# A nanobody against a PepSY domain-containing protein from Labrys

An arginine stood out at this site: set in a strand of the target, it hydrogen-bonded to the backbone of the nanobody's CDR3. The site also offered valine, leucine and isoleucine side chains and several acidic residues. The target was a PepSY domain-containing protein from Labrys, possibly a single domain of it.

Target sequence: MGRISSLAMAVALGLGWFGAVQPAMAACVSLSEARPLVKAGTIVPLISALGAARRAVKGEMIDGNLCGDPGNYRYVVTFLGTDGRVIRATINAKTGEVVGVK

Starting nanobody (VHH): QVQLVETGGGLVQPGGSLRLSCTASGFTLSDYSVYWVRQAPGKGLEWLSGINRVGGSISYARSVKGRFTISRDNAKNTLYLQMNSLQPDDTAVYFCVKLEPPENPDSQKSYWGQGTQVTVSS

This is the structural model for those sequences.
Amino acid sequence: MGRISSLAMAVALGLGWFGAVQPAMAACVSLSEARPLVKAGTIVPLISALGAARRAVKGEMIDGNLCGDPGNYRYVVTFLGTDGRVIRATINAKTGEVVGVK
Amino acid sequence: QVQLVETGGGLVQPGGSLRLSCTASGFTLSDYSVYWVRQAPGKGLEWLSGINRVGGSISYARSVKGRFTISRDNAKNTLYLQMNSLQPDDTAVYFCVKLEPPENPDSQKSYWGQGTQVTVSS
């Protein structure tokens, strides 16, 4: 009797499907957590791109994160203007190019 | 309903201390980046300090570094600002602010409390 091997495996592995892909914070990490990728040369340092972002955005930088997944990393830099507007600049992390400001 | 309520403001003499509280309802503070911002009379908004959701890192504006301390009590869903060595230039309305997460870089939405007045005067 091939009793439940595949059924038991399907039930355990099927429920494990969501447990194995619980990517808490997989979309964004802190800049300090991004440092190994900078050191490895996978992404450029944020500082090398900040000049362009600061020319495009008036305000105080209040946060920076590395977001995305391998092959598609982006920096998201958050600014607060003196008028209270929140502005985010998105930067291609491989090239340092500002790809959007919102 | 989402709400931020600042308390703990008041009148204090130069060199004095105050502790501000910001209690959140309708959402969990630790799921968001949260900041203190102030507005002095006749002036623009000034960011002071924040706790970033990703990584939990804490940062301070140069004007308050060493004098102010931000903290969060997740069990009470409350953000704090301990303010020491207060000077007349610290007179302002102090707001706590919640920002949408950086995973949505298109969002500019921020949520503000009503503010609490701090007056530093002899």
């Amino acid at each position: 009797m091939g009793r439940i091997s595949s059924l038991a495996m399907a039930v355990a592995l099927g429920l494990g499907w969501f447990g194995a892909v619980q990517p808490a914070m997989a979309a964004c990490v802190s800049l300090s957590e991004a440092r190994p990728l900078v050191k490895a040369g996978t992404i450029v340092p944020l500082i090398s791109a900040l000049g362009a972002a600061r020319r495009a955005v008036k305000g105080e930088m209040i946060d920076g994160n590395l977001c995305g997944d391998p092959g598609n990393y982006r920096y998201v830099v958050t600014f607060l203007g003196t008028d209270g507007r929140v502005i985010r600049a998105t930067i291609n992390a491989k090239t340092g190019e500002v790809v959007g400001v919102k | 309903q989402v709400q931020l309520v600042e308390t703990g403001g008041g009148l204090v003499q130069p060199g004095g201390s105050l502790r501000l509280s910001c209690t959140a309802s309708g959402f969990t503070l630790s799921d968001y980046s949260v900041y203190w911002v102030r507005q002095a009379p006749g002036k623009g908004l000034e960011w002071l300090s924040g706790i970033n959701r990703v990584g939990g890192s804490i940062s301070y504006a140069r004007s308050v570094k060493g004098r102010f301390t931000i903290s969060r009590d997740n069990a009470k869903n409350t953000l704090y600002l301990q303010m020491n060595s207060l000077q007349p230039d610290d007179t302002a309305v102090y707001f706590c602010v919640k920002l949408e997460p950086p995973e949505n870089p298109d969002s500019q939405k921020s949520y503000w409390g009503q503010g609490t007045q701090v007056t530093v005067s002899s």

All structures and binding outcomes here were computational predictions, and none was measured. Numbering runs sequentially along each chain and follows no antibody scheme. Each variant was made from the baseline, the best design so far, and compared with it.

## CDR3 and CDR2 along the target's strands

The first mutation, L99F, enlarged a CDR3 leucine that rested on target V86. Predicted affinity stayed about level, and the starting design remained the baseline. The phenylalanine kept V86 and also reached target I62 and T78, while binder W112 replaced W47 against target L80. The ring apparently fitted without adding any advantage.

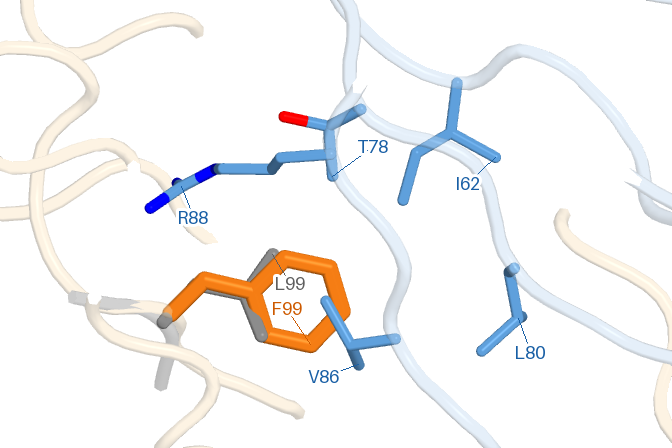
L99F beside target I62, T78, L80, V86 and R88, with the old side chain gray, the new one orange and target residues blue. Dashes in these pictures mark polar contacts in a single prediction; the discussion ignores those that don't recur across predictions.

In CDR2, N52K replaced an asparagine that hydrogen-bonded to target D63. Computed binding went up, and N52K became the baseline. The lysine lay against D63 and hydrogen-bonded to the backbone of target I62. Elsewhere, binder E103 gained a hydrogen bond to the backbone of target C28, and binder W112 met target G84. A long, positively charged side chain probably suited the neighbourhood of the acidic D63.

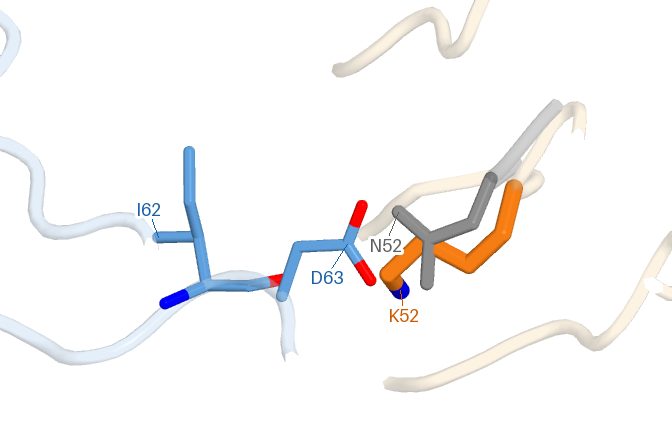
N52K with target I62 and D63.

## The margins of CDR2 and CDR3

G55D/N104S changed a CDR2 glycine with no lasting target contact and a CDR3 asparagine whose backbone hydrogen-bonded to target R88. Predicted affinity hardly moved, so neither mutation was kept. D55 leaned on target S30, while S104 held no stable contact. R88 now bonded to the backbone of binder S107, which may have offset the lost bond.

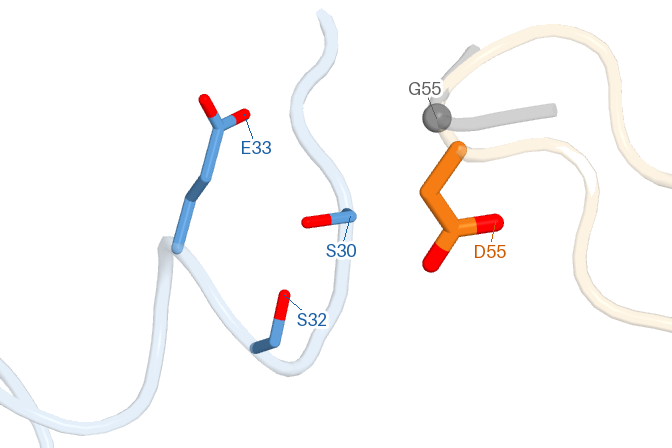
G55D near target S30, S32 and E33.

N104S was then made alone, at the same asparagine that bonded to target R88 through its backbone. Computed binding was essentially unchanged, and the baseline stood. The serine only grazed target M25, and R88 again found the backbone of binder S107. The loop seemed able to satisfy this arginine in more than one way.

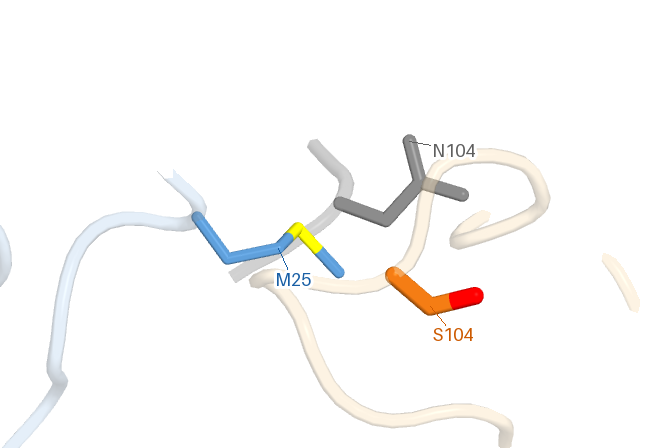
N104S near target M25.

## CDR1 and CDR2 at target I62 and C28 to S30

Y35H/V54I altered a CDR1 tyrosine, which lay on target I62 and hydrogen-bonded to D63, and a CDR2 valine that covered target C28, V29 and S30. Predicted affinity rose, making Y35H/N52K/V54I the baseline. H35 kept I62 but made no bond to D63, and I54 touched the same residues as the valine had. Isoleucine may have filled that surface more fully, or a smaller residue may have sat more easily at position 35. Since the mutations came together, neither could be given the credit.

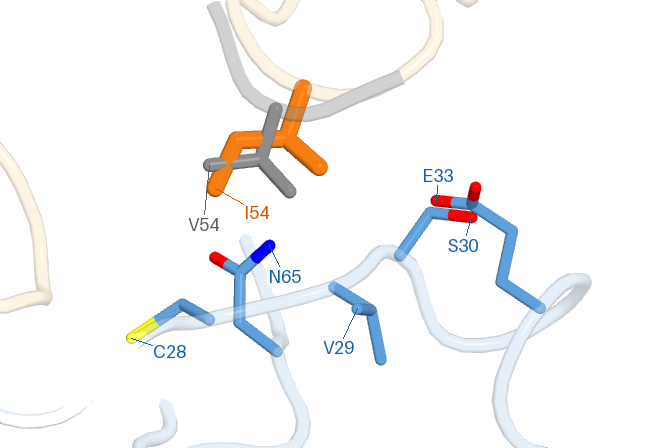
V54I with target C28, V29, S30, E33 and N65.

## CDR3 across target V76, V86 and R88

P102S removed a CDR3 proline seated against target C28, N65 and V76. Computed binding went down, and the proline stayed. Of those partners the serine retained only V76, and binder Q108 lost touch with target K102. A small polar side chain probably left too much of this patch uncovered.

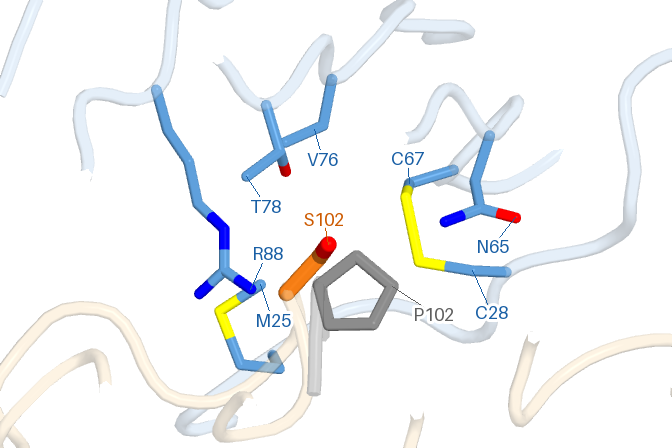
P102S among target residues including C28, N65, V76 and R88.

Further along CDR3, S110G stripped the side chain from a serine that brushed target G84 and V86. There was little change in predicted affinity, and the mutation was set aside. The glycine had no persistent contact. Binder K109 settled on V86, while a salt bridge between binder K52 and target D63 disappeared, among other shifts. The serine itself appeared to contribute little.

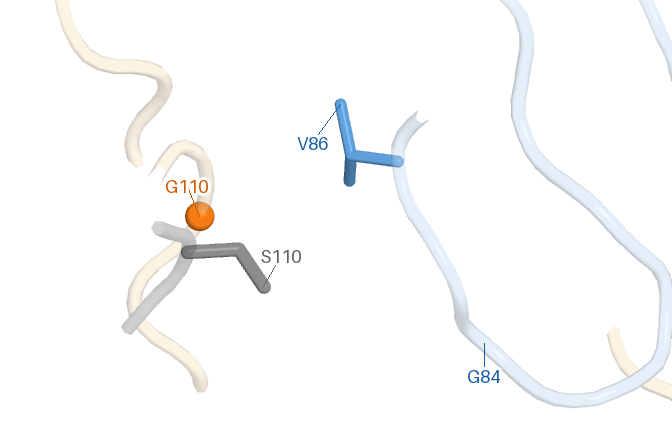
S110G beside target G84 and V86.

L99D/S107A replaced the leucine on target V86 and a CDR3 serine in glancing contact with target R88. Predicted affinity fell sharply, and the pair was discarded. The variant could not be placed reliably on the target, so its contacts were unknown. A carboxylate is costly to bury against valine, which made L99D a plausible cause, though its effect was not separated from that of S107A.

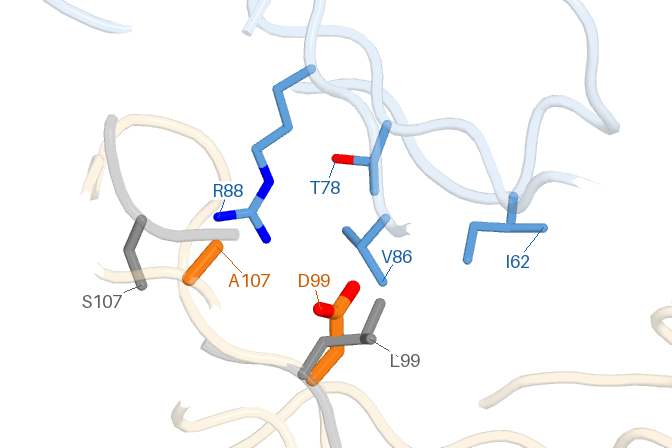
L99D/S107A laid onto the earlier design's pose, with target I62, T78, V86 and R88.

E103A shortened a CDR3 glutamate that lay along target M25, A27 and C28. Computed binding held roughly steady, leaving the baseline as it was. The alanine touched target A26 instead, and binder D106 lost a salt bridge with target K102. The glutamate's charge seemed dispensable in this background.

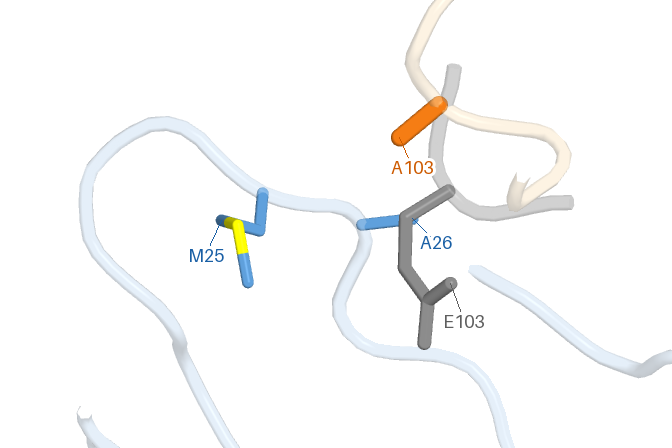
E103A with target M25 and A26, the old binder laid onto the new pose.

## CDR1 facing target I62

H35L exchanged the CDR1 histidine resting on target I62 for a leucine. Up went computed binding, and the baseline became Y35L/N52K/V54I relative to the start. The leucine itself only skimmed I62. In CDR3, P102 traded target N65 for R88, K109 met target V86, and P101 lost its backbone bond to R88. These contacts did not clearly explain the gain, although a nonpolar side chain may have been easier than histidine to shield from water beside I62.

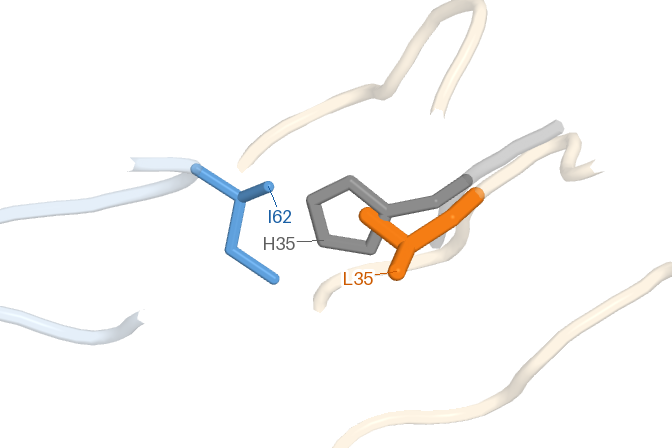
H35L next to target I62.

## The middle and flanks of CDR3

E103S changed the glutamate that now lay against target A27 and C28. Predicted affinity fell, so E103 was retained. The serine contacted target A26 and hydrogen-bonded to its backbone. Alanine had also shifted to A26 without a penalty, so lost side-chain length was not a sufficient explanation. The hydroxyl or the different baseline may have mattered, but the contacts left this unresolved.

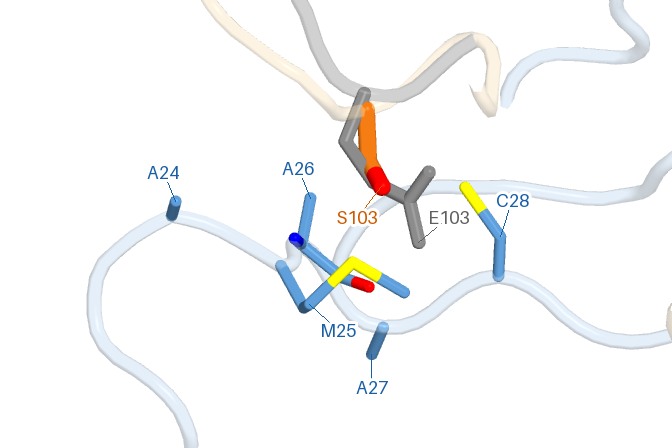
E103S along target A24, M25, A26, A27 and C28.

With P102I, an isoleucine took the place of the proline on target C28, V76 and R88. Computed binding came out about the same, and the baseline was kept. The isoleucine preserved those contacts and added target N65 and C67, but binder L99 and K109 left target V86, and binder W112 left target L80. Packing gained here may have been paid for elsewhere.

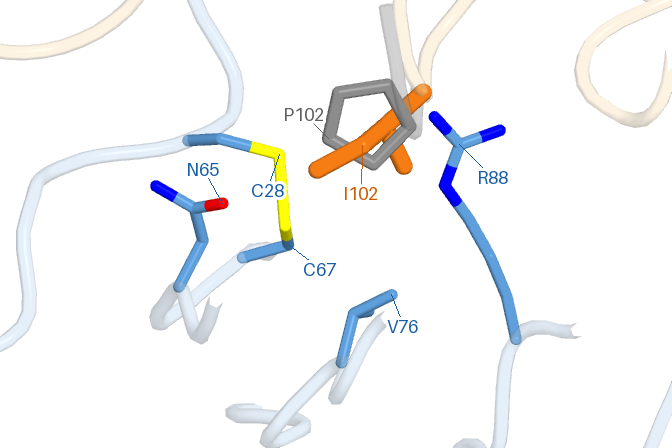
P102I with target C28, N65, C67, V76 and R88.

S110R put an arginine where the serine had lightly touched target V86. The result was a steep fall in predicted affinity, and the variant was dropped. The arginine lay on V86 and hydrogen-bonded to the backbone of target G84, yet binder K109, W112 and P102 lost their contacts with target V86, L80 and R88, respectively. Its bulk, or its positive charge near R88, may have outweighed the new bond.

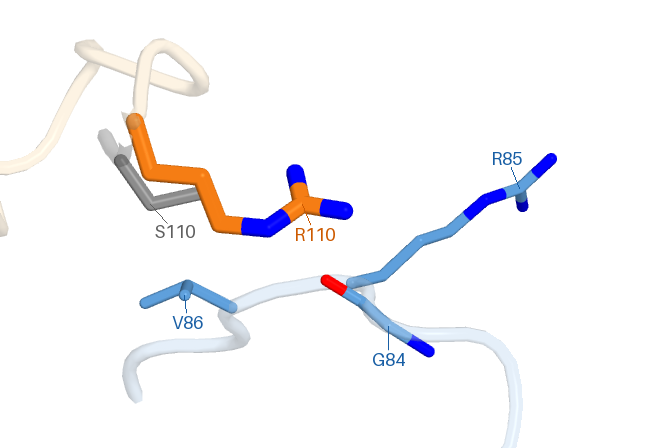
S110R beside target G84, R85 and V86.

L99E/S110Y changed both the leucine pressed against target V86 and the serine that grazed it. Computed binding went far down, and neither mutation was carried forward. No dependable model of the complex emerged. As with L99D, an acid would have faced a nonpolar surface, but a large residue at position 110 had already been costly alone, so either mutation could have been responsible.

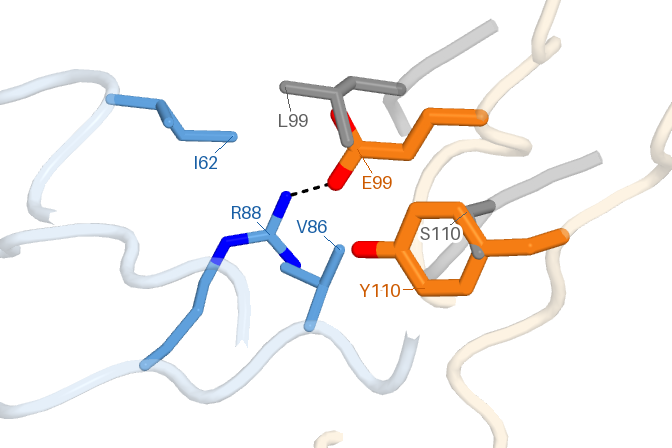
L99E/S110Y with target I62, V86 and R88.

P102E introduced a glutamate at the proline that contacted target C28, V76 and R88. Predicted affinity neither rose nor fell appreciably, and the proline remained. The glutamate stretched over V76 and R88 and hydrogen-bonded to target N65, though it came close to the like-charged target D63. Taken with serine and isoleucine, this suggested that position 102 needed enough side chain to cover the patch more than it needed proline's ring.

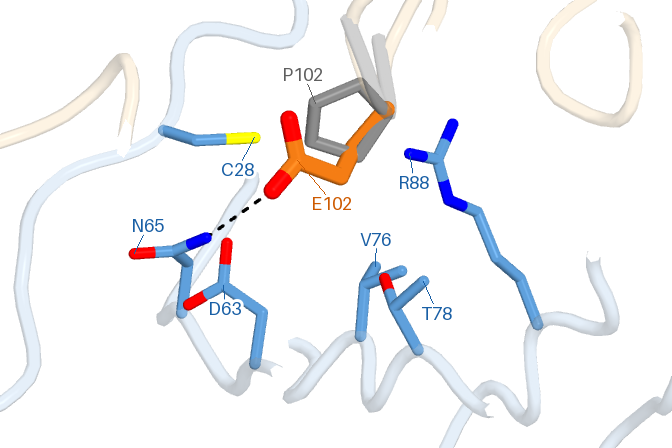
P102E among target C28, D63, N65, V76, T78 and R88.

L99W placed a tryptophan at the leucine that sat on target V86. Computed binding went down heavily, and the leucine was kept. The prediction gave no trustworthy arrangement from which to read contacts. Since phenylalanine had been tolerated in the starting design, the larger indole may have exceeded the available room.

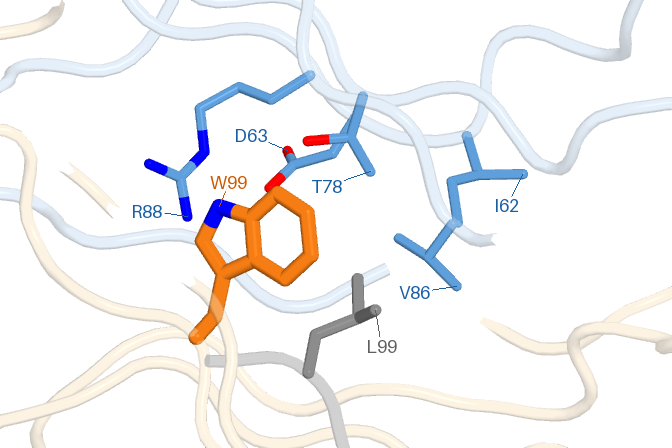
L99W with target I62, D63, T78, V86 and R88.

## CDR1 and CDR3 beside target D63 and V86

S33G/S110D replaced two serines with only faint contacts, one in CDR1 by target D63 and one in CDR3 by target V86. Predicted affinity fell, and the baseline did not change. G33 made no consistent contact, while D110 lay on V86 and formed a salt bridge with target R88. Binder P102 lost R88 and binder K109 lost V86. The aspartate may have competed with these neighbours, or the glycine may have loosened CDR1; the variant could not distinguish the two.

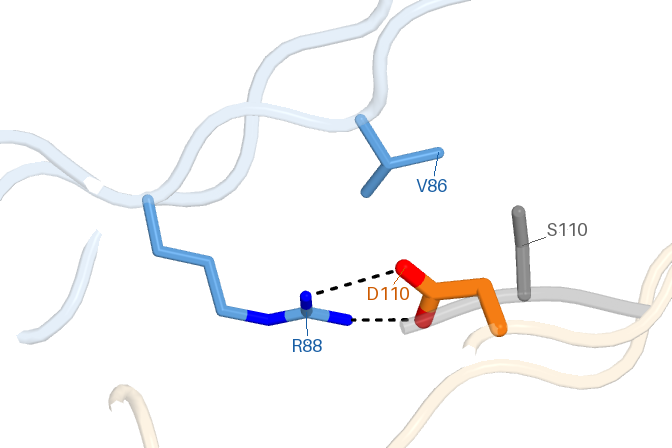
S110D with target V86 and R88.

## The whole interface

The best design overall was Y35L/N52K/V54I. Its predicted affinity had risen far above that of the start, and its interface was modelled with confidence.

Final nanobody: QVQLVETGGGLVQPGGSLRLSCTASGFTLSDYSVLWVRQAPGKGLEWLSGIKRIGGSISYARSVKGRFTISRDNAKNTLYLQMNSLQPDDTAVYFCVKLEPPENPDSQKSYWGQGTQVTVSS

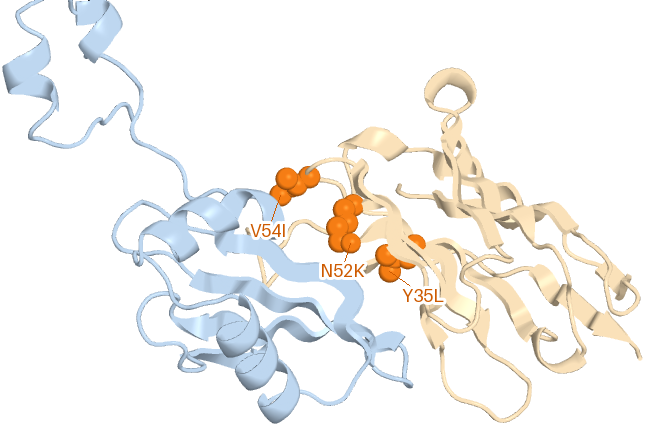
The final complex, with the target pale blue, the binder pale orange and the side chains that differ from the start as orange spheres.

In this model, CDR2 spanned target C28 to S30 and D63, while CDR3 covered target V76, V86 and R88, with the E100 backbone hydrogen-bonded to the arginine. The framework, which was never mutated, also took part. Binder V37 and W112 met target L80, binder W47 lay on target E60 and I62, and binder L45 paired backbone to backbone with target T82.

The predictions favored a binder with lysine at position 52 beside target D63 and leucine at 35 near target I62. They were also consistent with a branched nonpolar residue at 54, although isoleucine was never tested alone. In CDR3 they favored a moderately sized hydrophobic residue at 99, either leucine or phenylalanine, and a side chain more substantial than serine at 102. Position 110 did best when small, as serine or glycine.

The predictions argued against tryptophan at 99, serine at 102 or 103, and arginine at 110. Acids at 99 and tyrosine or aspartate at 110 also looked unfavorable, though these appeared only in paired mutations. A new hydrogen bond or salt bridge in CDR3 was not by itself enough to raise predicted affinity.